Tuning a minibinder against a ClpP protease subunit

The chemical problem at this site is to cover exposed aromatic and aliphatic side chains while accommodating the serines and charged groups around them. The surface is mostly helical and belongs to the ATP-dependent Clp protease proteolytic subunit of Nitratidesulfovibrio vulgaris.

Target sequence: MPVPIVIESTGRAERAYDIYSRLLKDRIVLLGTPIDDQVASLICAQLLFLESENPEKEIHMYINSPGGSVTAGMAIYDTMQYINSPVSTLCMGQAASMGALLLAAGAPGLRFSLPHSRIMIHQPSGGFQGQATDIDIQAREVLRLKQSLNAIMSQHTGKPLEQVALDTERDYFMGPEEAQAYGLIDRVLTSRSEATDTISK

Starting 94-residue minibinder: GFRIDVDALGDTPAEIREFRQAFADDFFRIFGALGLDAELLQTAARINRALNRLEDSDDPDEQRRLRRRIRRLTDRLNALIERLEREQERARRQ

The predicted pose of the binder on its target:
């Protein structure tokens, strides 16, 4: 599907943007797809660019993602923590798996969801094949990732590591209010005026 | 096509800020025309960081190193822009 073009008029000139470039000008980074290496590379590049423009100004990450590759998601996560710009997160639609981890990874107090979003956490999964030793190596790596992801989730939610481990054994779906109580987000926003009052303060 | 002229970079902090502002405006036009590209964004980020450091530098040796770095990064950026323009033109003809 072609990317929509947006025309901005300044009274003296018109400028054409693809929609994502126009959003970037407003410091909005949209994660609206499954997470793979290409998506992660582009999201990380956008975060680094916005930081270079103004390292102290907030970056707004909007999330509607089922998750995807753990290593790709971790690249985004690490970049969000690395840069000086605070990154706010807003779930609109869904934040599942690595998408939920990135939602929770937003700056403290700046992790939001719209009212009808679905948030889901679970352990990493994989399929393995090969000789017995190969399968064992691959399984140990998935378990290492599981431990790392549970620790990160525990850090950002404030839940004990053991509780996170139990909760992520199977798919654990939450509405926005449940996600707030879990510590994944800070606030459920029902309208733009609520967001403006919260952010402008 | 699009091209960033590093020879427009002046000597004073005010002139460096002006160049950085023009550079930012040019970047958003480039992104709008060519789309978001990770390598383009990363190169732009490096140029921005070097320009910020150059503006704040009081050390002539550091200033010379930063100006060389900015020139190299801008040359790379312009090469990336040219490549992306060629790829876009090829796609339109097919």
């Amino acid at each position: 599907m072609p990317v929509p073009i947006v025309i901005e008029s300044t009274g003296r000139a018109e400028r054409a943007y693809d929609i994502y470039s126009r959003l970037l000008k407003d410091r909005i980074v949209l994660l609206g797809t499954p997470i793979d290496d290409q998506v992660a590379s582009l999201i990380c590049a956008q975060l680094l660019f916005l930081e270079s423009e103004n390292p102290e100004k907030e970056i707004h990450m909007y999330i509607n993602s089922p998750g995807g590759s753990v290593t790709a998601g971790m690249a985004i996560y690490d970049t969000m923590q690395y840069i000086n710009s605070p990154v706010s997160t807003l779930c609109m639609g869904q934040a599942a798996s690595m998408g939920a981890l990135l939602l929770a990874a937003g700056a403290p107090g700046l992790r939001f969801s719209l009212p009808h979003s679905r948030i889901m956490i679970h352990q990493p999964s994989g399929g393995f094949q090969g000789q017995a030793t190969d399968i064992d190596i691959q399984a140990r790596e998935v378990l290492r990732l599981k431990q790392s992801l549970n620790a990160i989730m525990s850090q950002h939610t404030g839940k004990p590591l053991e509780q996170v481990a139990l909760d992520t054994e199977r798919d654990y779906f939450m509405g926005p209010e449940e996600a707030q109580a879990y510590g994944l987000i800070d606030r459920v926003l029902t309208s733009r005026s609520e967001a403006t009052d919260t952010i402008s303060k | 096509g699009f091209r960033i002229d590093v020879d427009a970079l002046g000597d004073t902090p005010a002139e460096i800020r002006e160049f950085r502002q023009a550079f930012a405006d040019d970047f958003f036009r480039i992104f709008g025309a060519l789309g978001l590209d990770a390598e383009l964004l990363q190169t732009a980020a490096r140029i921005n960081r070097a320009l910020n450091r150059l503006e704040d530098s009081d050390d002539p040796d550091e200033q010379r190193r930063l100006r060389r770095r900015i020139r190299r990064l801008t040359d790379r950026l312009n090469a990336l822009i040219e490549r992306l323009e060629r790829e876009q033109e090829r796609a339109r003809r097919q």

All structures here, and every gain, loss or tie, come from calculation rather than measurement. Each mutant is made from and compared with the reference, meaning the best design so far.

1. L36E replaces the binder's loop residue Leu36, which rests against target Tyr20, Ser21 and Gln46. Predicted binding is weaker. The glutamate keeps Tyr20 and hydrogen-bonds to the Ser21 backbone, but it sits near target Asp18. Charge repulsion and lost nonpolar packing probably both contribute.

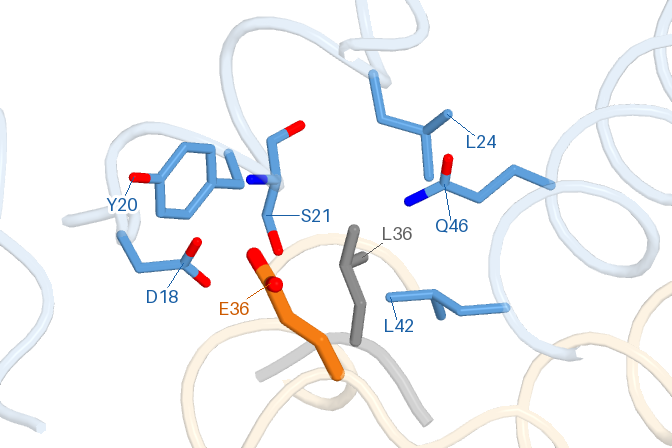
L36E near target Asp18, Tyr20 and Ser21, with the old side chain gray, the new one orange and target residues blue. The close-ups each come from a single predicted structure, whose polar contacts are dashed; the text goes by what most predictions agree on, which may be fewer bonds.

2. L36F puts an aromatic ring where the same leucine meets target Tyr20, Ser21 and Gln46. The calculation disfavors it. The ring touches target Tyr20 and Leu42 but leaves the other two, and binder Phe31 loses its contacts with target Ser21 and Phe49. Shape seems to matter here as well as hydrophobicity.

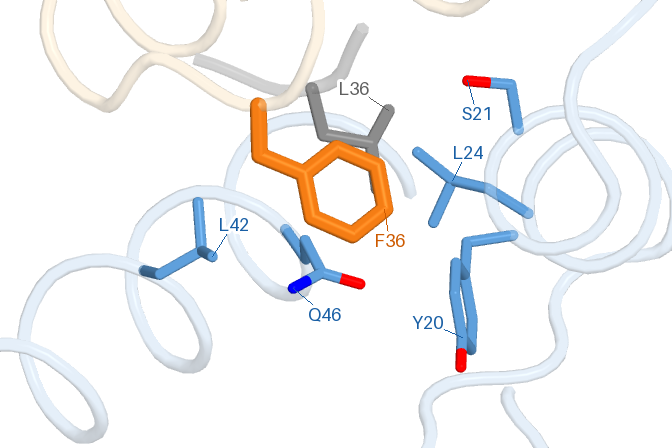
L36F among target Tyr20, Ser21, Leu42 and Gln46.

3. A38Y enlarges an alanine in binder helix 2 that touches target Ser41 and Leu42. This mutant is predicted to bind worse. The tyrosine trades Leu42 for target Ala45, while binder Leu41 loses target Gln46, suggesting that the bulk disturbs neighboring packing.

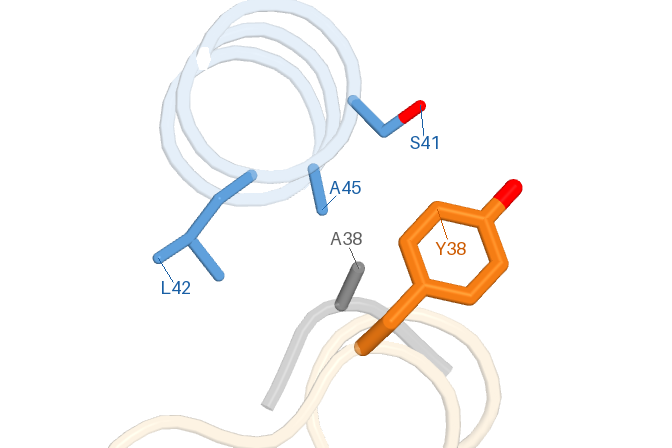
A38Y beside target Ser41, Leu42 and Ala45.

4. L36Q swaps the loop leucine, with its contacts to target Tyr20, Ser21 and Gln46, for a neutral amide. Predicted binding weakens. Glutamine reaches target Tyr20 and Leu42, and binder Phe31 again loses its hydrogen bond to Ser21 and its packing on target Phe49. All three replacements of Leu36 share these losses, so leucine may help seat the adjoining helix.

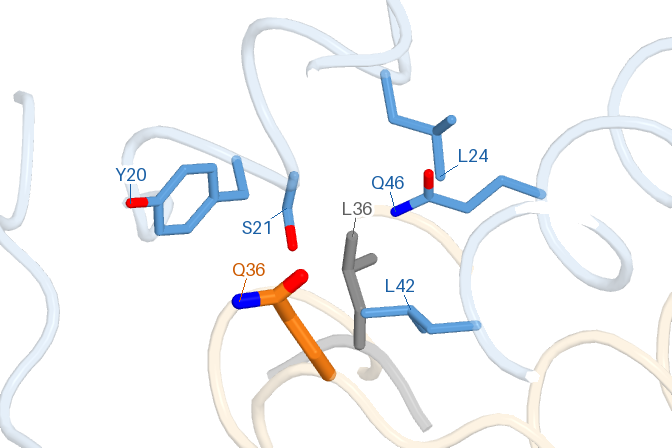
L36Q with target Tyr20, Ser21, Leu42 and Gln46.

5. G32W+A45H+N48T+N52S changes four binder residues. Gly32 grazes the target around Asp18, Ala45 lies on target Phe49, Asn48 hydrogen-bonds to target Ser52 and Glu53, and Asn52 just reaches Ser52. Predicted binding is far weaker. No reliable pose emerges, so the new contacts are unknown. Crowding and lost hydrogen bonds are plausible, but no single replacement can be blamed.

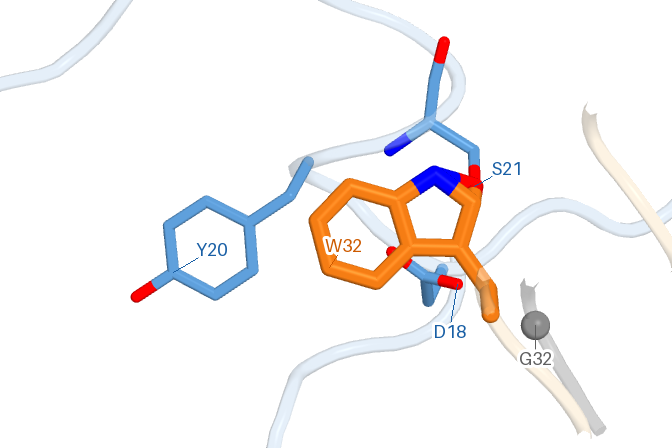
G32W near target Asp18, Tyr20 and Ser21, with the old binder laid onto the new pose.

6. G32A+L84I adds a methyl to binder Gly32, which skims target Ala16, Tyr17, Asp18 and Ser21, and alters a helix 3 leucine with no lasting target contact. The calculation favors this pair, and it becomes the reference. The pose shifts, but Ala32 only brushes the target and Ile84 finds no steady partner. The contacts do not explain the gain or show which replacement supplies it.

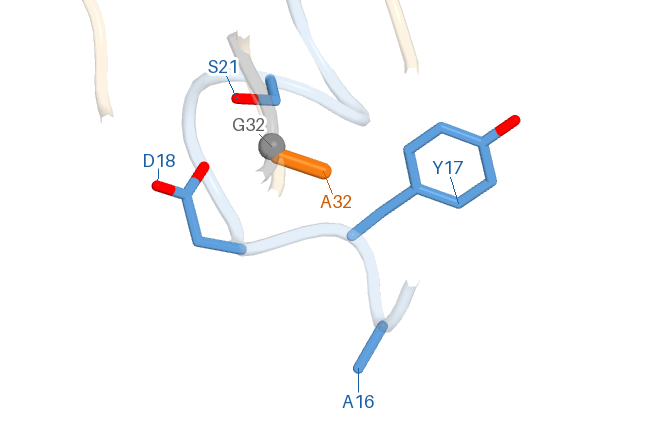
G32A near target Ala16, Tyr17, Asp18 and Ser21, with the old binder superposed on the new pose.

7. R3V replaces a binder loop arginine in marginal contact with target Ile5 and Val6. Predicted binding is probably weaker, so the reference stands. Valine makes no steady contact. In the shifted pose, binder Arg29 approaches target Arg12 and binder Asn52 loses a hydrogen bond to the target Ser52 backbone, either of which could carry a cost.

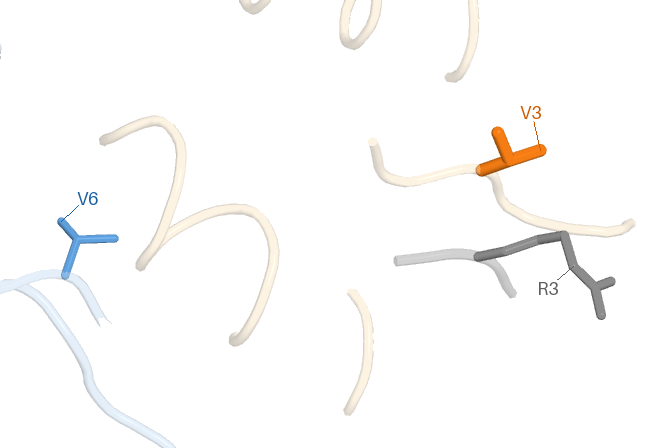
R3V beside target Val6.

8. A32G+N48Q removes the binder methyl near target Tyr17, Asp18 and Ser21, and lengthens the amide that bonds to target Ser52 and Glu53. The mutant is predicted to bind worse. Gly32 gains a backbone hydrogen bond with Asp18, while Gln48 touches both of its partners but bonds only to Ser52. The longer amide may fit less well, although this pair cannot separate the two effects.

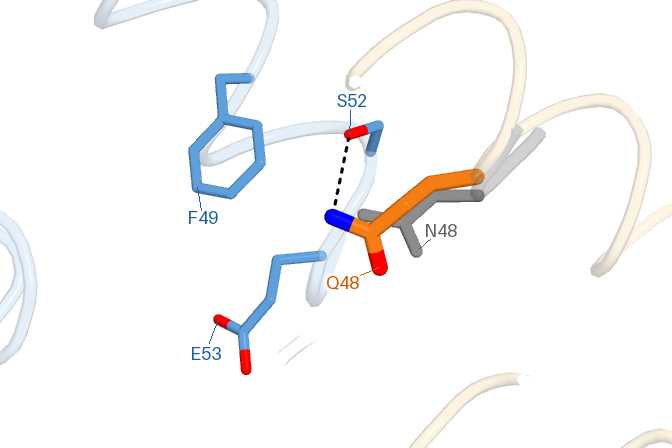
N48Q with target Phe49, Ser52 and Glu53.

9. Q21E+A32G+Q42L+N52R spans two binder helices. Gln21 has no steady target contact, Ala32 lightly touches the target around Asp18, Gln42 lies against target Ala45, and Asn52 bonds to the target Ser52 backbone. Predicted binding is stronger, and all four replacements enter the reference. Binder Leu42 covers target Leu48 as well as Ala45, and Arg52 bonds to the backbones of target Ser52 and Glu53. Glu21 and Gly32 make little or no contact in the shifted pose. The added packing and hydrogen bond are likely contributors, but neither is tested alone.

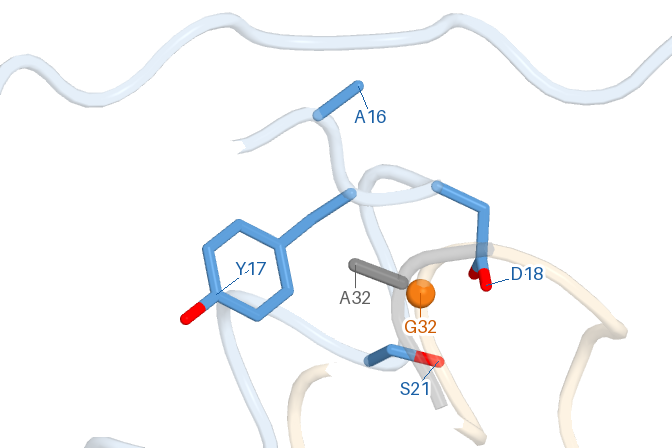
A32G near target Ala16, Tyr17, Asp18 and Ser21.

10. N48Q, now alone, extends the binder asparagine that bridges target Ser52 and Glu53. It is disfavored by the calculation. This time glutamine bonds to Glu53 and merely touches Ser52. In both backgrounds it keeps only one of the bonds, which suggests that asparagine has the length to make both.

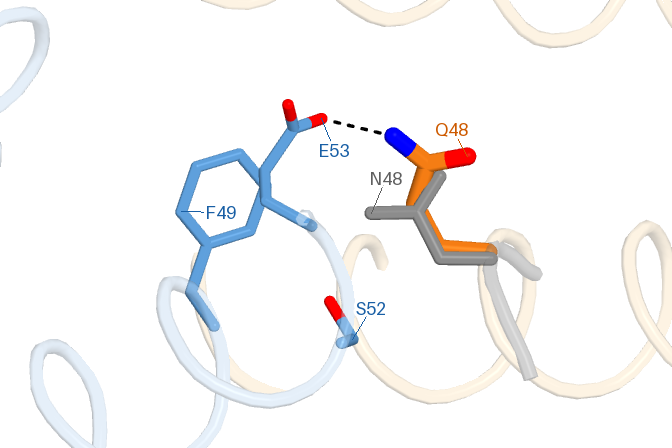
N48Q beside target Phe49, Ser52 and Glu53.

11. G32R+R52F replaces the binder glycine lying loosely by target Asp18 and the arginine bonded to the backbones of target Ser52 and Glu53. Predicted binding is about the same, and the reference stays. The pose moves, and Arg32 forms salt bridges with target Glu14 and Asp18, whereas Phe52 gives up the backbone bonds. Gains and losses may cancel, or both may be small.

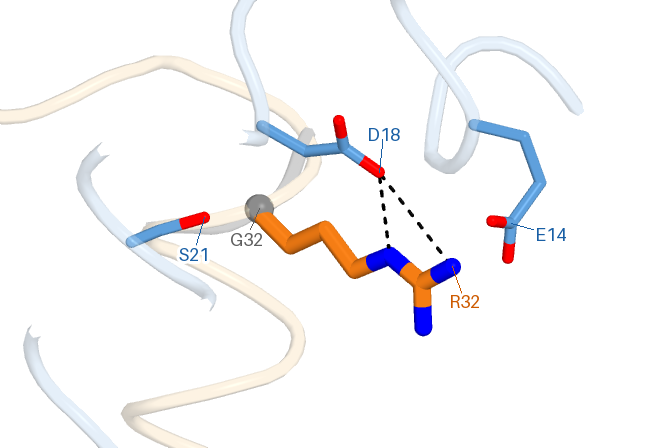
G32R with target Glu14, Asp18 and Ser21, the old binder overlaid on the new pose.

12. L41F enlarges binder Leu41, which sits in helix 2 against target Ala45, Gln46 and Phe49. The mutant is predicted to bind far worse. The ring keeps those partners and adds target Leu24, but binder Phe31 loses target Ser21 and Phe49, and binder Leu36 loses target Tyr20. The extra volume apparently displaces its neighbors, so a residue can gain contacts while the interface suffers.

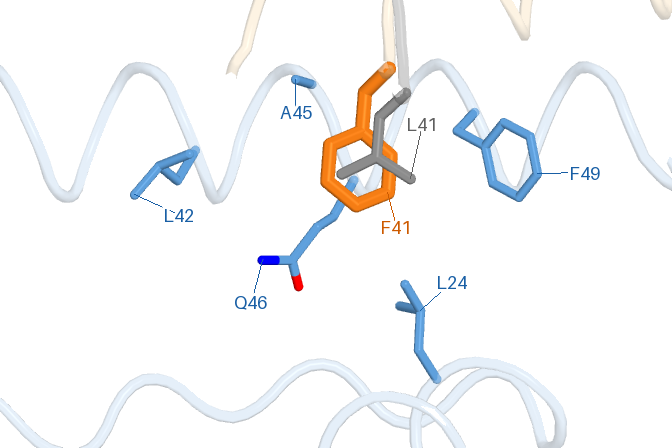
L41F among target Leu24, Ala45, Gln46 and Phe49.

13. L77A trims a leucine in binder helix 3 that has no persistent target contact. Predicted binding is stronger, making this the new reference. Ala77 has no steady partner either, and binder Phe27 comes off target Phe49. The helices may settle differently against each other, but the contacts leave the improvement unexplained.

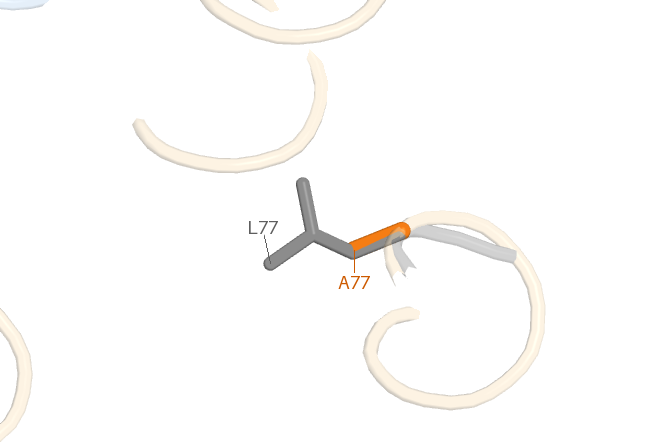
L77A with the old binder laid onto the new pose and no target residue close enough to draw.

14. F28I replaces a ring in binder helix 1 that lies against target Leu24, Lys25 and Phe49. The calculation finds little difference, so Phe28 stays. Isoleucine reaches the same three residues, suggesting that nonpolar bulk matters more here than aromaticity. Elsewhere, binder Asn48 loses its bond to target Glu53, while the binder's N-terminus picks up target Val6 and Ser9.

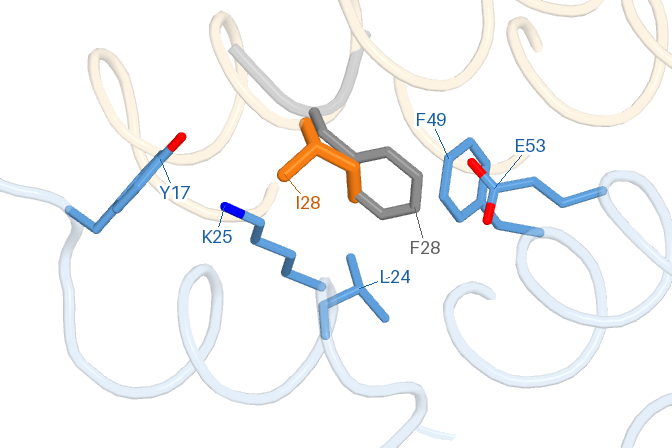
F28I against target Leu24, Lys25 and Phe49.

15. G32R alone replaces binder Gly32, whose backbone now hydrogen-bonds to that of target Asp18. Predicted binding is essentially unchanged, and glycine is kept. In a shifted pose, the arginine lies against target Ser21 and the like-charged Arg22, without the salt bridges of mutant 11. The position seems to tolerate arginine without offering it a consistent partner.

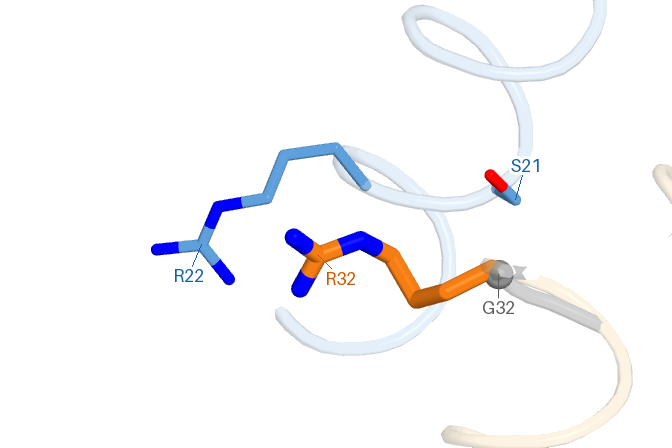
G32R beside target Ser21 and Arg22, with the old binder superposed on the new pose.

The best design overall is mutant 13, which carries Q21E+Q42L+N52R+L77A+L84I relative to the start. It is predicted to bind far better than the starting design, and its interface is modelled with confidence.

Final sequence: GFRIDVDALGDTPAEIREFREAFADDFFRIFGALGLDAELLLTAARINRALRRLEDSDDPDEQRRLRRRIRRLTDRANALIERIEREQERARRQ

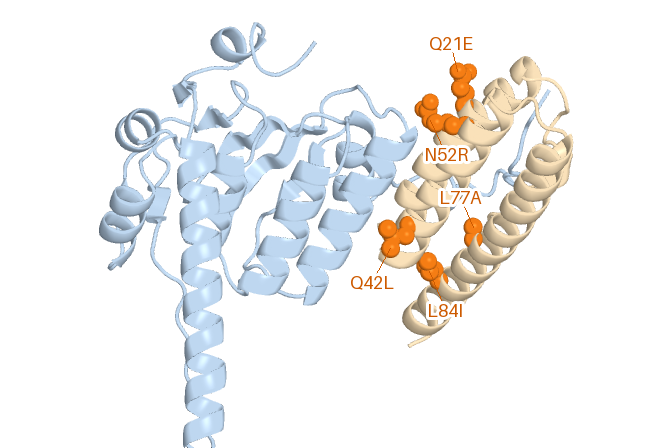
The whole final complex, with the target pale blue, the binder pale orange and side chains that differ from the start as orange spheres.

The predictions favor a closely fitted nonpolar cover for target Phe49, supplied by binder Phe28, Phe31, Leu41, Ala44 and Ala45, with isoleucine an acceptable alternative at 28. Beside it, they favor binder Leu36 against target Tyr20 and a small Ala38 against target Leu42. At the polar edge, they prefer binder Asn48 bridging target Ser52 and Glu53. Binder Leu42 on target Leu48 and binder Arg52 on the target backbone belong to a favored combination, though their separate worth is unknown.

The calculations argue against aromatic rings at binder positions 36, 38 and especially 41, against glutamate or glutamine at 36, and against the longer amide at 48. Binder position 32 accepts glycine, alanine or arginine, and helix 3 can influence predicted binding through a residue that makes no steady contact with the target.